Researcher: The target is ureidoglycolate lyase from Rhizobium etli: MPEFLDIRPLTRSAFAPFGEVIEADPASMRLINGGTTERFHALAAAEAAGEGARVIINLFRGQPRSFPYDVDMMERHPFGSQSFSPISGRPFLVVVSEDEGGRPGKPQVFFARGDQGVNYRRNVWHHPLMALGQTSDFLVVDRDGLGNNLEEFFFETPFVIKEPAP

The starting nanobody, numbered sequentially along its chain, is: EVQLVESGGGLVQPGRSLTLSCAASGFTLGLRVMGWYRQAPGKQRELVALIYREFPHYADSVKGRFTISRDNAKNSIYLQMNSLRPEDTALYYCAKVPGGGDVSSESGVAYWGQGTQVTVSS

The predicted pose of the binder on its target:
């Protein structure tokens, strides 16, 4: 029997073990430009480790996922953080796991609104981009550099995400 | 040990069809990224087709003529090549690509098969 994963709303407190939520957080707000601009300061800090490493900015164009969806694997980036901010303004799924002795634990699934991004901290287990509904663009800030920045783990039995409720 | 074994190559006339097969061992295909690359004499290996979960992707030069498929029960992928042309002549490789690998470059491939020759000539 496959194990089903519940979908929870993306919140800063629930996501805290994995990284940061990129959103208009009132606690981080600074009023600048003579009162005309709200700056939500330092929501996340990009990480790029290793020789010759640098932070780069990418656009990812993701095709939507079909449901029920098999979460067959998790990946992580040992040398850098990775953020996803929806440029298209559409919601997406965020799938992360806590680390259990060098392997991903049971995945947790978050529903991110189109006005929320995420930053995965360095070496956090996550599943690749899961756009919903239609092809969507994401601003992605991650690492460029030497060394192997990808670790994959494949579950013996996939977990299953049922179609998100409206 | 990961192994990829291609078969189905041969000499064919232009306009004919071939089906290539790639049997994987040492891992379960599942929903992983798998693909076909080809190398013409004197050239670098180039992407032909990929399959990831339900998403096929094709190089422009083969779109509409070639079809990639996966059979998880046989732990194999296939390349159906229709309307073959002399410029399709190449050594065809089965490939396993990591999730973040640059599929447009041969350097993004984790594992290669030994290749199967396809020759299209009159």
């Amino acid at each position: 029997m496959p194990e089903f994963l519940d979908i929870r709303p993306l919140t800063r407190s629930a996501f805290a073990p994995f990284g940061e939520v990129i959103e208009a957080d009132p606690a981080s707000m600074r009023l600048i430009n003579g009162g005309t601009t709200e700056r939500f300061h330092a929501l996340a800090a990009a990480e790029a480790a290793g020789e010759g490493a640098r932070v780069i900015i990418n656009l990812f164009r993701g095709q939507p996922r079909s449901f029920p969806y098999d979460v067959d694997m998790m990946e992580r980036h040992p040398f850098g953080s990775q953020s996803f901010s929806p440029i298209s303004g559409r919601p997406f799924l965020v799938v992360v796991s806590e680390d259990e002795g060098g392997r991903p634990g049971k995945p947790q699934v978050f529903f991110a609104r189109g006005d929320q991004g995420v930053n995965y901290r360095r070496n956090v287990w996550h599943h690749p981009l899961m756009a919903l509904g239609q092809t969507s663009d994401f601003l992605v800030v991650d690492r460029d550099g030497l060394g192997n920045n990808l670790e994959e783990f494949f579950f013996e039995t996939p977990f299953v995400i049922k179609e998100p409720a409206p | 040990e990961v192994q990829l074994v291609e078969s189905g190559g041969g000499l064919v006339q232009p306009g004919r069809s071939l089906t290539l097969s790639c049997a994987a061992s040492g891992f379960t295909l599942g929903l992983r990224v798998m693909g076909w690359y080809r190398q013409a004499p004197g050239k670098q290996r180039e992407l032909v087709a990929l399959i990831y979960r339900e998403f096929p992707h094709y190089a422009d030069s083969v779109k509409g003529r070639f079809t990639i498929s996966r059979d998880n029960a046989k732990n194999s992928i296939y390349l159906q090549m229709n309307s073959l042309r002399p410029e399709d002549t190449a050594l065809y490789y089965c490939a396993k690509v990591p999730g973040g690998g640059d599929v447009s470059s041969e350097s993004g491939v984790a594992y290669w098969g030994q290749g199967t020759q396809v020759t299209v000539s009159s």

Modeller: Every structure and binding outcome here comes from prediction rather than measurement.

Researcher: Evaluate Pro98Ala in the binder's CDR3: better binder, worse binder, or equivalent?

Modeller: A worse binder, by prediction. Neither version settles into a reliable pose, so contacts cannot explain the drop. The starting sequence remains our reference, the best design so far.

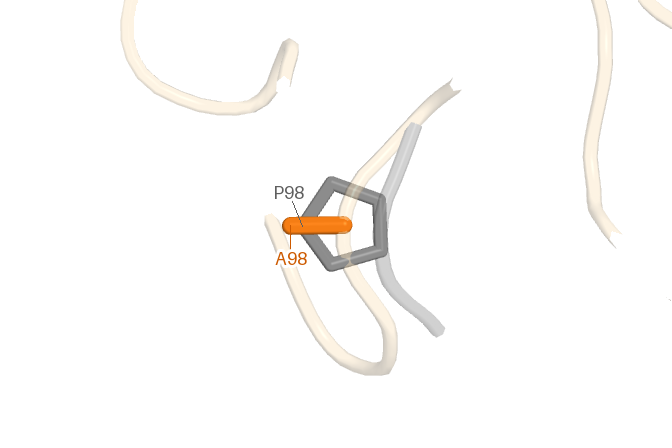
Pro98Ala, with the old side chain in gray and the new in orange; target residues, otherwise blue, are too distant to appear. Only one of the repeated predictions is pictured each time, with dashes for its possible hydrogen bonds; the discussion ignores those that don't recur across predictions.

Researcher: Suppose Arg53Phe and Phe55Ser are introduced into CDR2. What happens to binding?

Modeller: It is predicted to weaken. Position 53 trades a positive charge for a ring while 55 loses its ring, but neither can be blamed separately, and the pose stays uncertain.

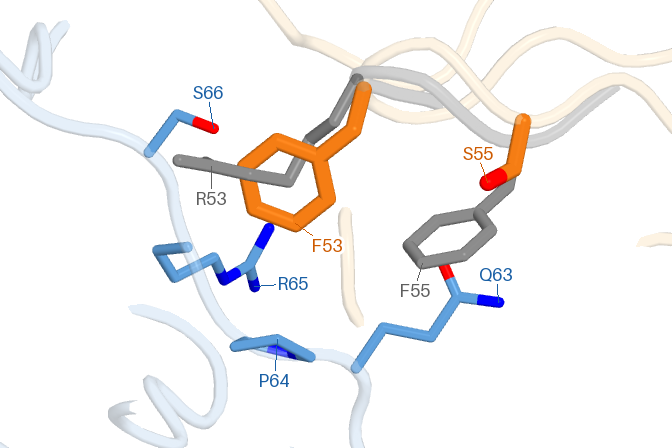
Arg53Phe and Phe55Ser, with target Gln63, Pro64, Arg65 and Ser66.

Researcher: Does Val33Ser in CDR1, together with Pro98Phe, compromise recognition of the target?

Modeller: No, predicted recognition is about the same. There is still no dependable pose, and the mutations could be neutral or offset each other. Neither is kept.

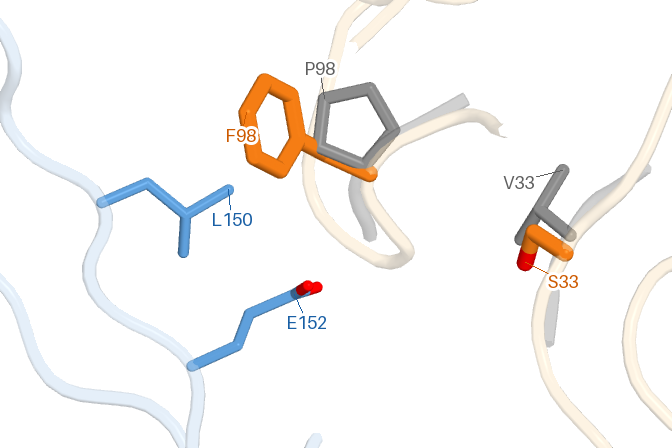
Val33Ser and Pro98Phe, with target Leu150 and Glu152.

Researcher: Is Tyr52Leu in CDR2 better, worse, or equivalent?

Modeller: Worse, in the prediction. Leucine lacks tyrosine's ring and hydroxyl, but the binder's placement is too uncertain to say which matters.

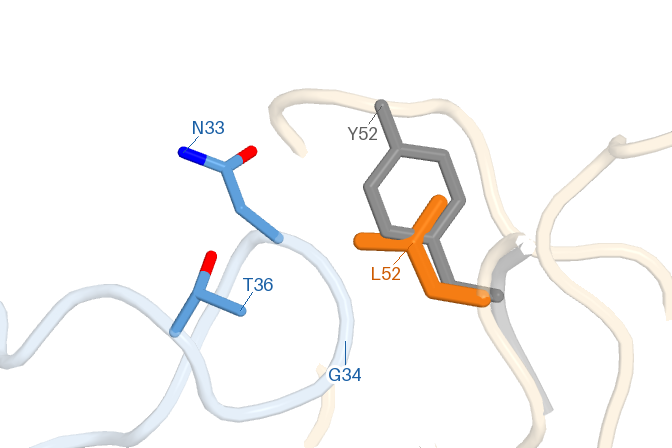
Tyr52Leu, with target Asn33, Gly34 and Thr36.

Researcher: Suppose Arg53Ile is introduced alone. How does binding respond?

Modeller: It is expected to weaken. A branched hydrocarbon cannot supply arginine's charge or hydrogen bonds, though no trustworthy pose connects that to the result.

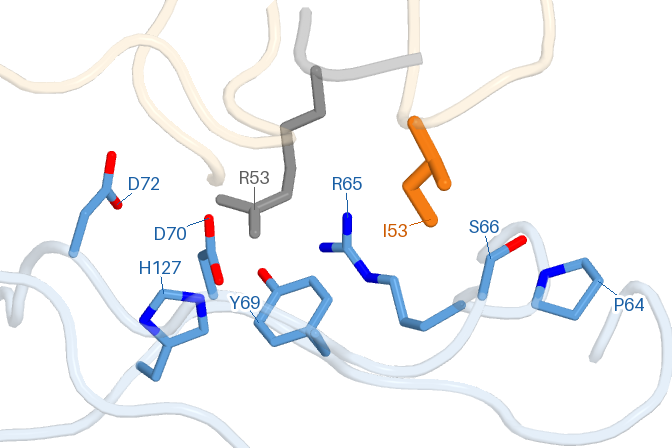
Arg53Ile, with target residues including Arg65, Tyr69, Asp70 and Asp72.

Researcher: Does Arg53Thr compromise recognition?

Modeller: Yes, predicted recognition suffers. The contacts remain unresolved, but a small polar side chain apparently cannot replace arginine either.

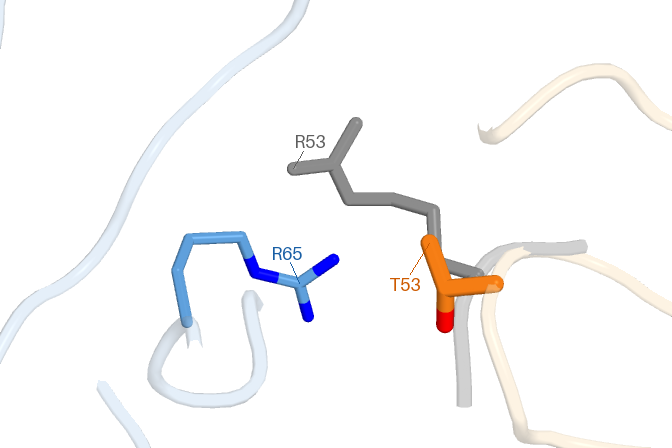
Arg53Thr, with target Arg65.

Researcher: Evaluate Arg53Tyr with Phe55Tyr: better, worse, or equivalent?

Modeller: A worse binder, as modelled. The pair removes a charge and adds hydroxyls, with no settled pose to separate their effects. The reference is still the starting sequence.

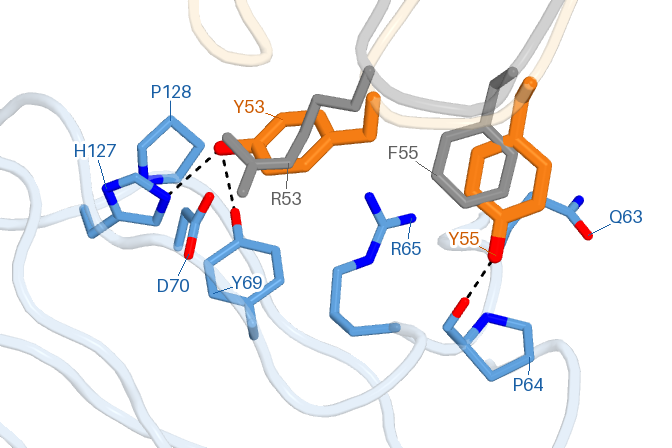
Arg53Tyr and Phe55Tyr, with target residues including Gln63, Arg65, Tyr69 and Asp70.

Researcher: Suppose Pro98Phe and Gly99Ser enter CDR3 together. What happens?

Modeller: Predicted binding improves, and this variant becomes the reference. A credible pose now emerges: binder Phe98 rests against target Leu150 and Glu152, while binder Ser99 hydrogen-bonds to Glu152 through both backbone and side chain. The ring plausibly covers nonpolar surface while serine satisfies polar groups beside it, but the gain belongs to the pair.

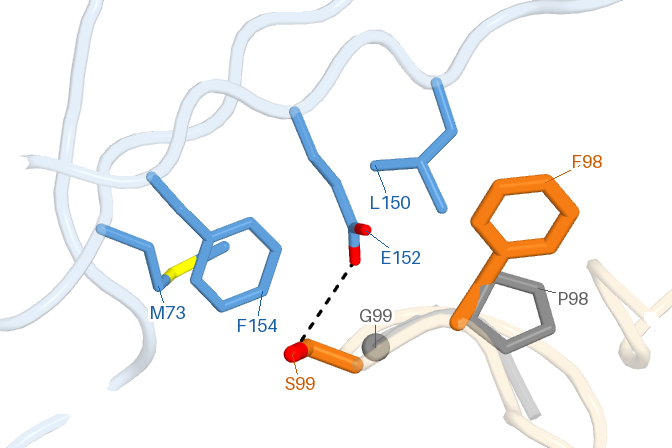
Pro98Phe and Gly99Ser, with target Met73, Leu150, Glu152 and Phe154.

Researcher: Does Gly100Ser, next along CDR3, compromise recognition?

Modeller: No, predicted recognition improves, and the mutation joins the reference. Glycine only grazes target Glu75, Leu150 and Glu152, whereas serine hydrogen-bonds to Glu75. A small hydroxyl suits a carboxylate partner, and that bond seems to outweigh the loss of binder Phe55's packing against target Gln63.

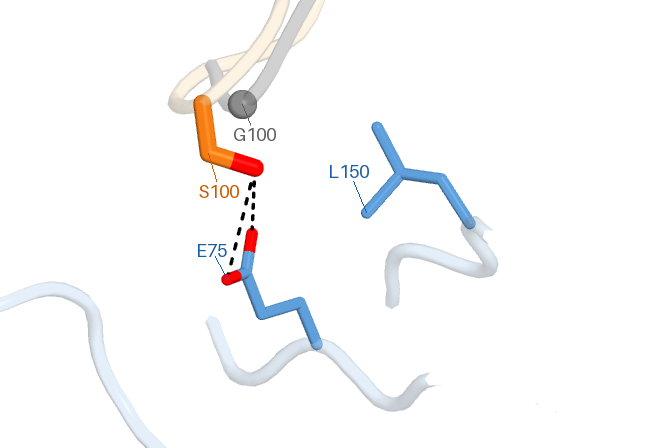
Gly100Ser, with target Glu75 and Leu150.

Researcher: Evaluate Arg53Asn against this reference: better, worse, or equivalent?

Modeller: Far worse, by prediction. In the reference, binder Arg53 lies against target Tyr69, hydrogen-bonds to it and to the Asp70 backbone, and forms a salt bridge with Asp72. With asparagine, no reliable pose remains. It is uncharged and probably too short to span those partners. Losing this network may also account for the earlier results at 53.

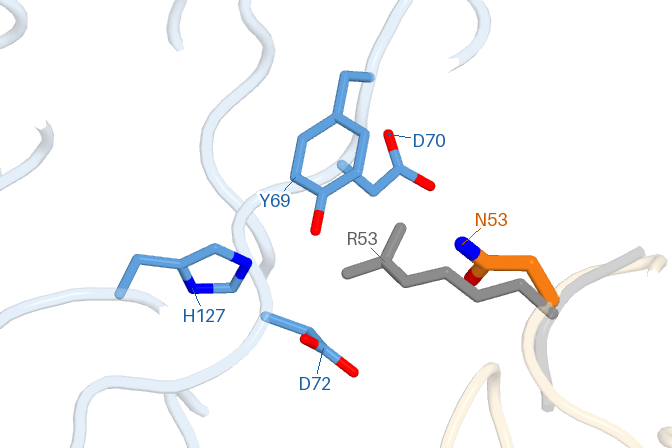
Arg53Asn, with target Tyr69, Asp70, Asp72 and His127.

Researcher: Suppose the binder carries Ser100Tyr. What happens to binding?

Modeller: It is predicted to weaken sharply. Serine's hydrogen bond to target Glu75 gives way to an uncertain pose. Tyrosine also has a hydroxyl, but on a bulky ring that probably cannot place it in the same spot.

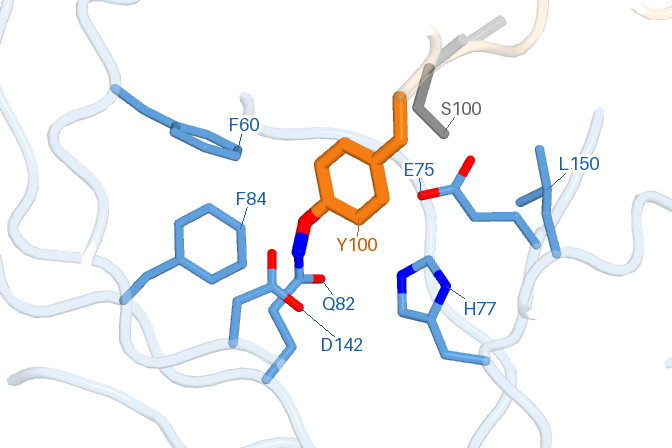
Ser100Tyr, with target residues including Glu75, His77, Phe84 and Leu150.

Researcher: Does Ser100Met compromise recognition?

Modeller: Yes, severely, in the prediction. The pose again becomes unreliable. Methionine is flexible, but longer than serine, and its side chain cannot donate a hydrogen bond to target Glu75. Both replacements suggest a need for a small donor, so Ser100 stays.

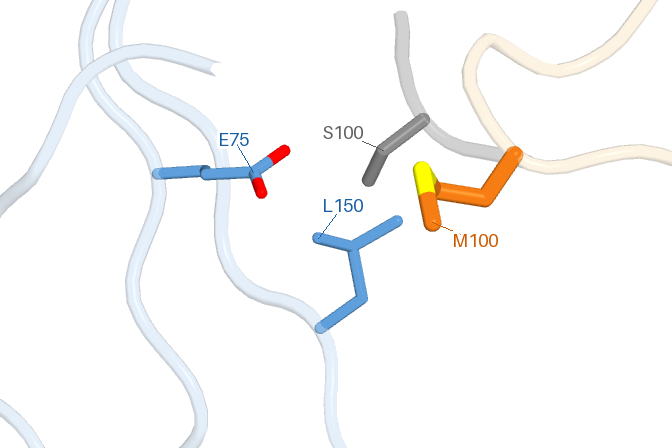
Ser100Met, with target Glu75 and Leu150.

Researcher: Does Phe98Val make a better, worse, or equivalent binder?

Modeller: A worse one, as computed. Phenylalanine packs against target Leu150 and Glu152, while valine merely brushes Glu152, probably for lack of reach. Binder Lys96 also loses its salt bridge to Glu152, and binder Ser99 its packing against target Met73, although binder Phe55 regains contact with target Gln63.

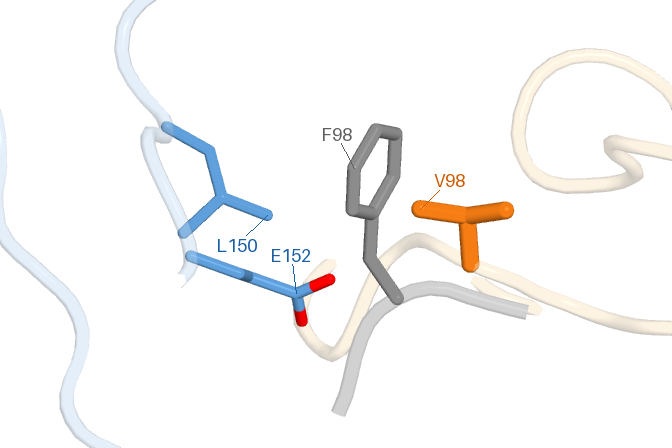
Phe98Val, with target Leu150 and Glu152.

Researcher: Suppose Ser99Tyr is introduced. How does binding change?

Modeller: It is expected to weaken. Tyrosine keeps the packing against target Met73 and the backbone hydrogen bond to Glu152, and adds contact with target Pro128. However, serine's side-chain bond to Glu152 disappears, and the extra packing apparently does not compensate.

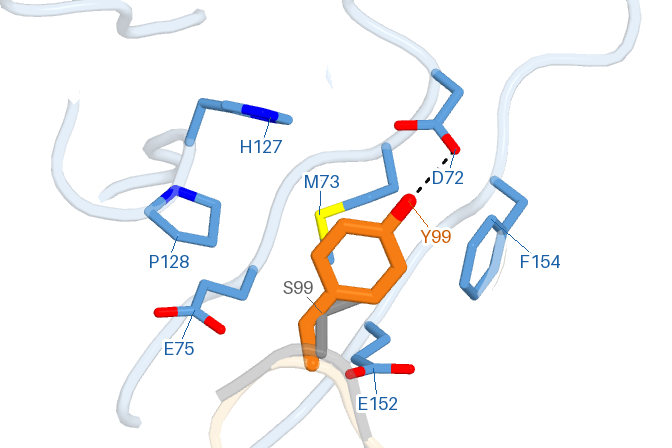
Ser99Tyr, with target residues including Met73, Pro128 and Glu152.

Researcher: Do Arg53Trp and Phe98His together compromise recognition?

Modeller: Yes, predicted recognition falls steeply, and neither is kept. Arginine's network with target Tyr69, Asp70 and Asp72 and phenylalanine's packing against Leu150 and Glu152 give way to an unresolved pose. Tryptophan lacks the charge and histidine is more polar than phenylalanine, so either or both could be responsible.

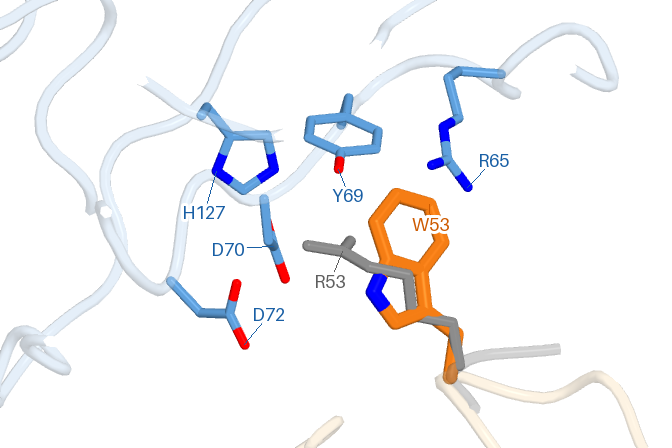
Arg53Trp, with target Arg65, Tyr69, Asp70, Asp72 and His127.

Researcher: Evaluate Pro56Thr in CDR2: better, worse, or equivalent?

Modeller: A better binder by prediction, and the new reference. Neither residue at 56 touches the target consistently, so the effect looks indirect. Binder Tyr52 gains a hydrogen bond to target Arg65, and binder Phe55 packs against target Gln63 again. On the other hand, binder Arg53 comes near the similarly charged Arg65, and binder Leu31 loses its packing against target Asp72. Removing proline's backbone restriction may let the loop fit better overall.

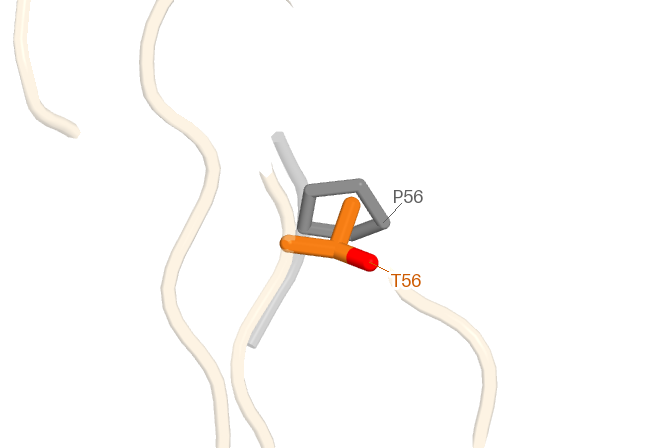
Pro56Thr, with no target residue near enough to be drawn.

Researcher: Which design is best overall?

Modeller: The one carrying Pro56Thr, Pro98Phe, Gly99Ser and Gly100Ser. Its predicted binding is far better than the starting nanobody's, with moderate confidence in the interface. Its sequence is: EVQLVESGGGLVQPGRSLTLSCAASGFTLGLRVMGWYRQAPGKQRELVALIYREFTHYADSVKGRFTISRDNAKNSIYLQMNSLRPEDTALYYCAKVFSSGDVSSESGVAYWGQGTQVTVSS

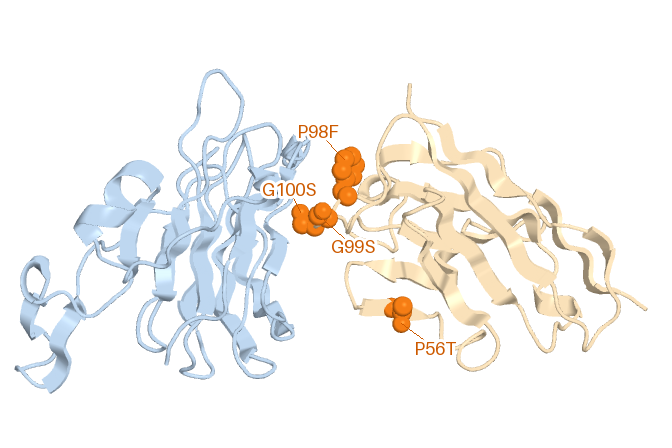
The whole final complex, with the target pale blue, the binder pale orange and the side chains that differ from the start as orange spheres.

Researcher: What does this target want from a binder?

Modeller: The predictions favor two main contact regions. In CDR2, they favor arginine at 53, long and positive, to engage target Tyr69, Asp70 and Asp72. Around it, binder Tyr52 and Glu54 hydrogen-bond to target Arg65 and Ser66 respectively, and binder Phe55 lies against target Gln63 and Arg65. Threonine is preferred to proline at 56.

In CDR3, they favor phenylalanine at 98 against target Leu150 and Glu152, followed by small hydrogen-bond donors: serine at 99 for Glu152 and at 100 for Glu75. CDR1's Leu31 and Arg32 add packing against target Asp70 and Phe154 respectively, though no variant tests them.

They disfavor neutral replacements at 53, a small side chain at 98, and bulky residues in place of either serine, especially at 100.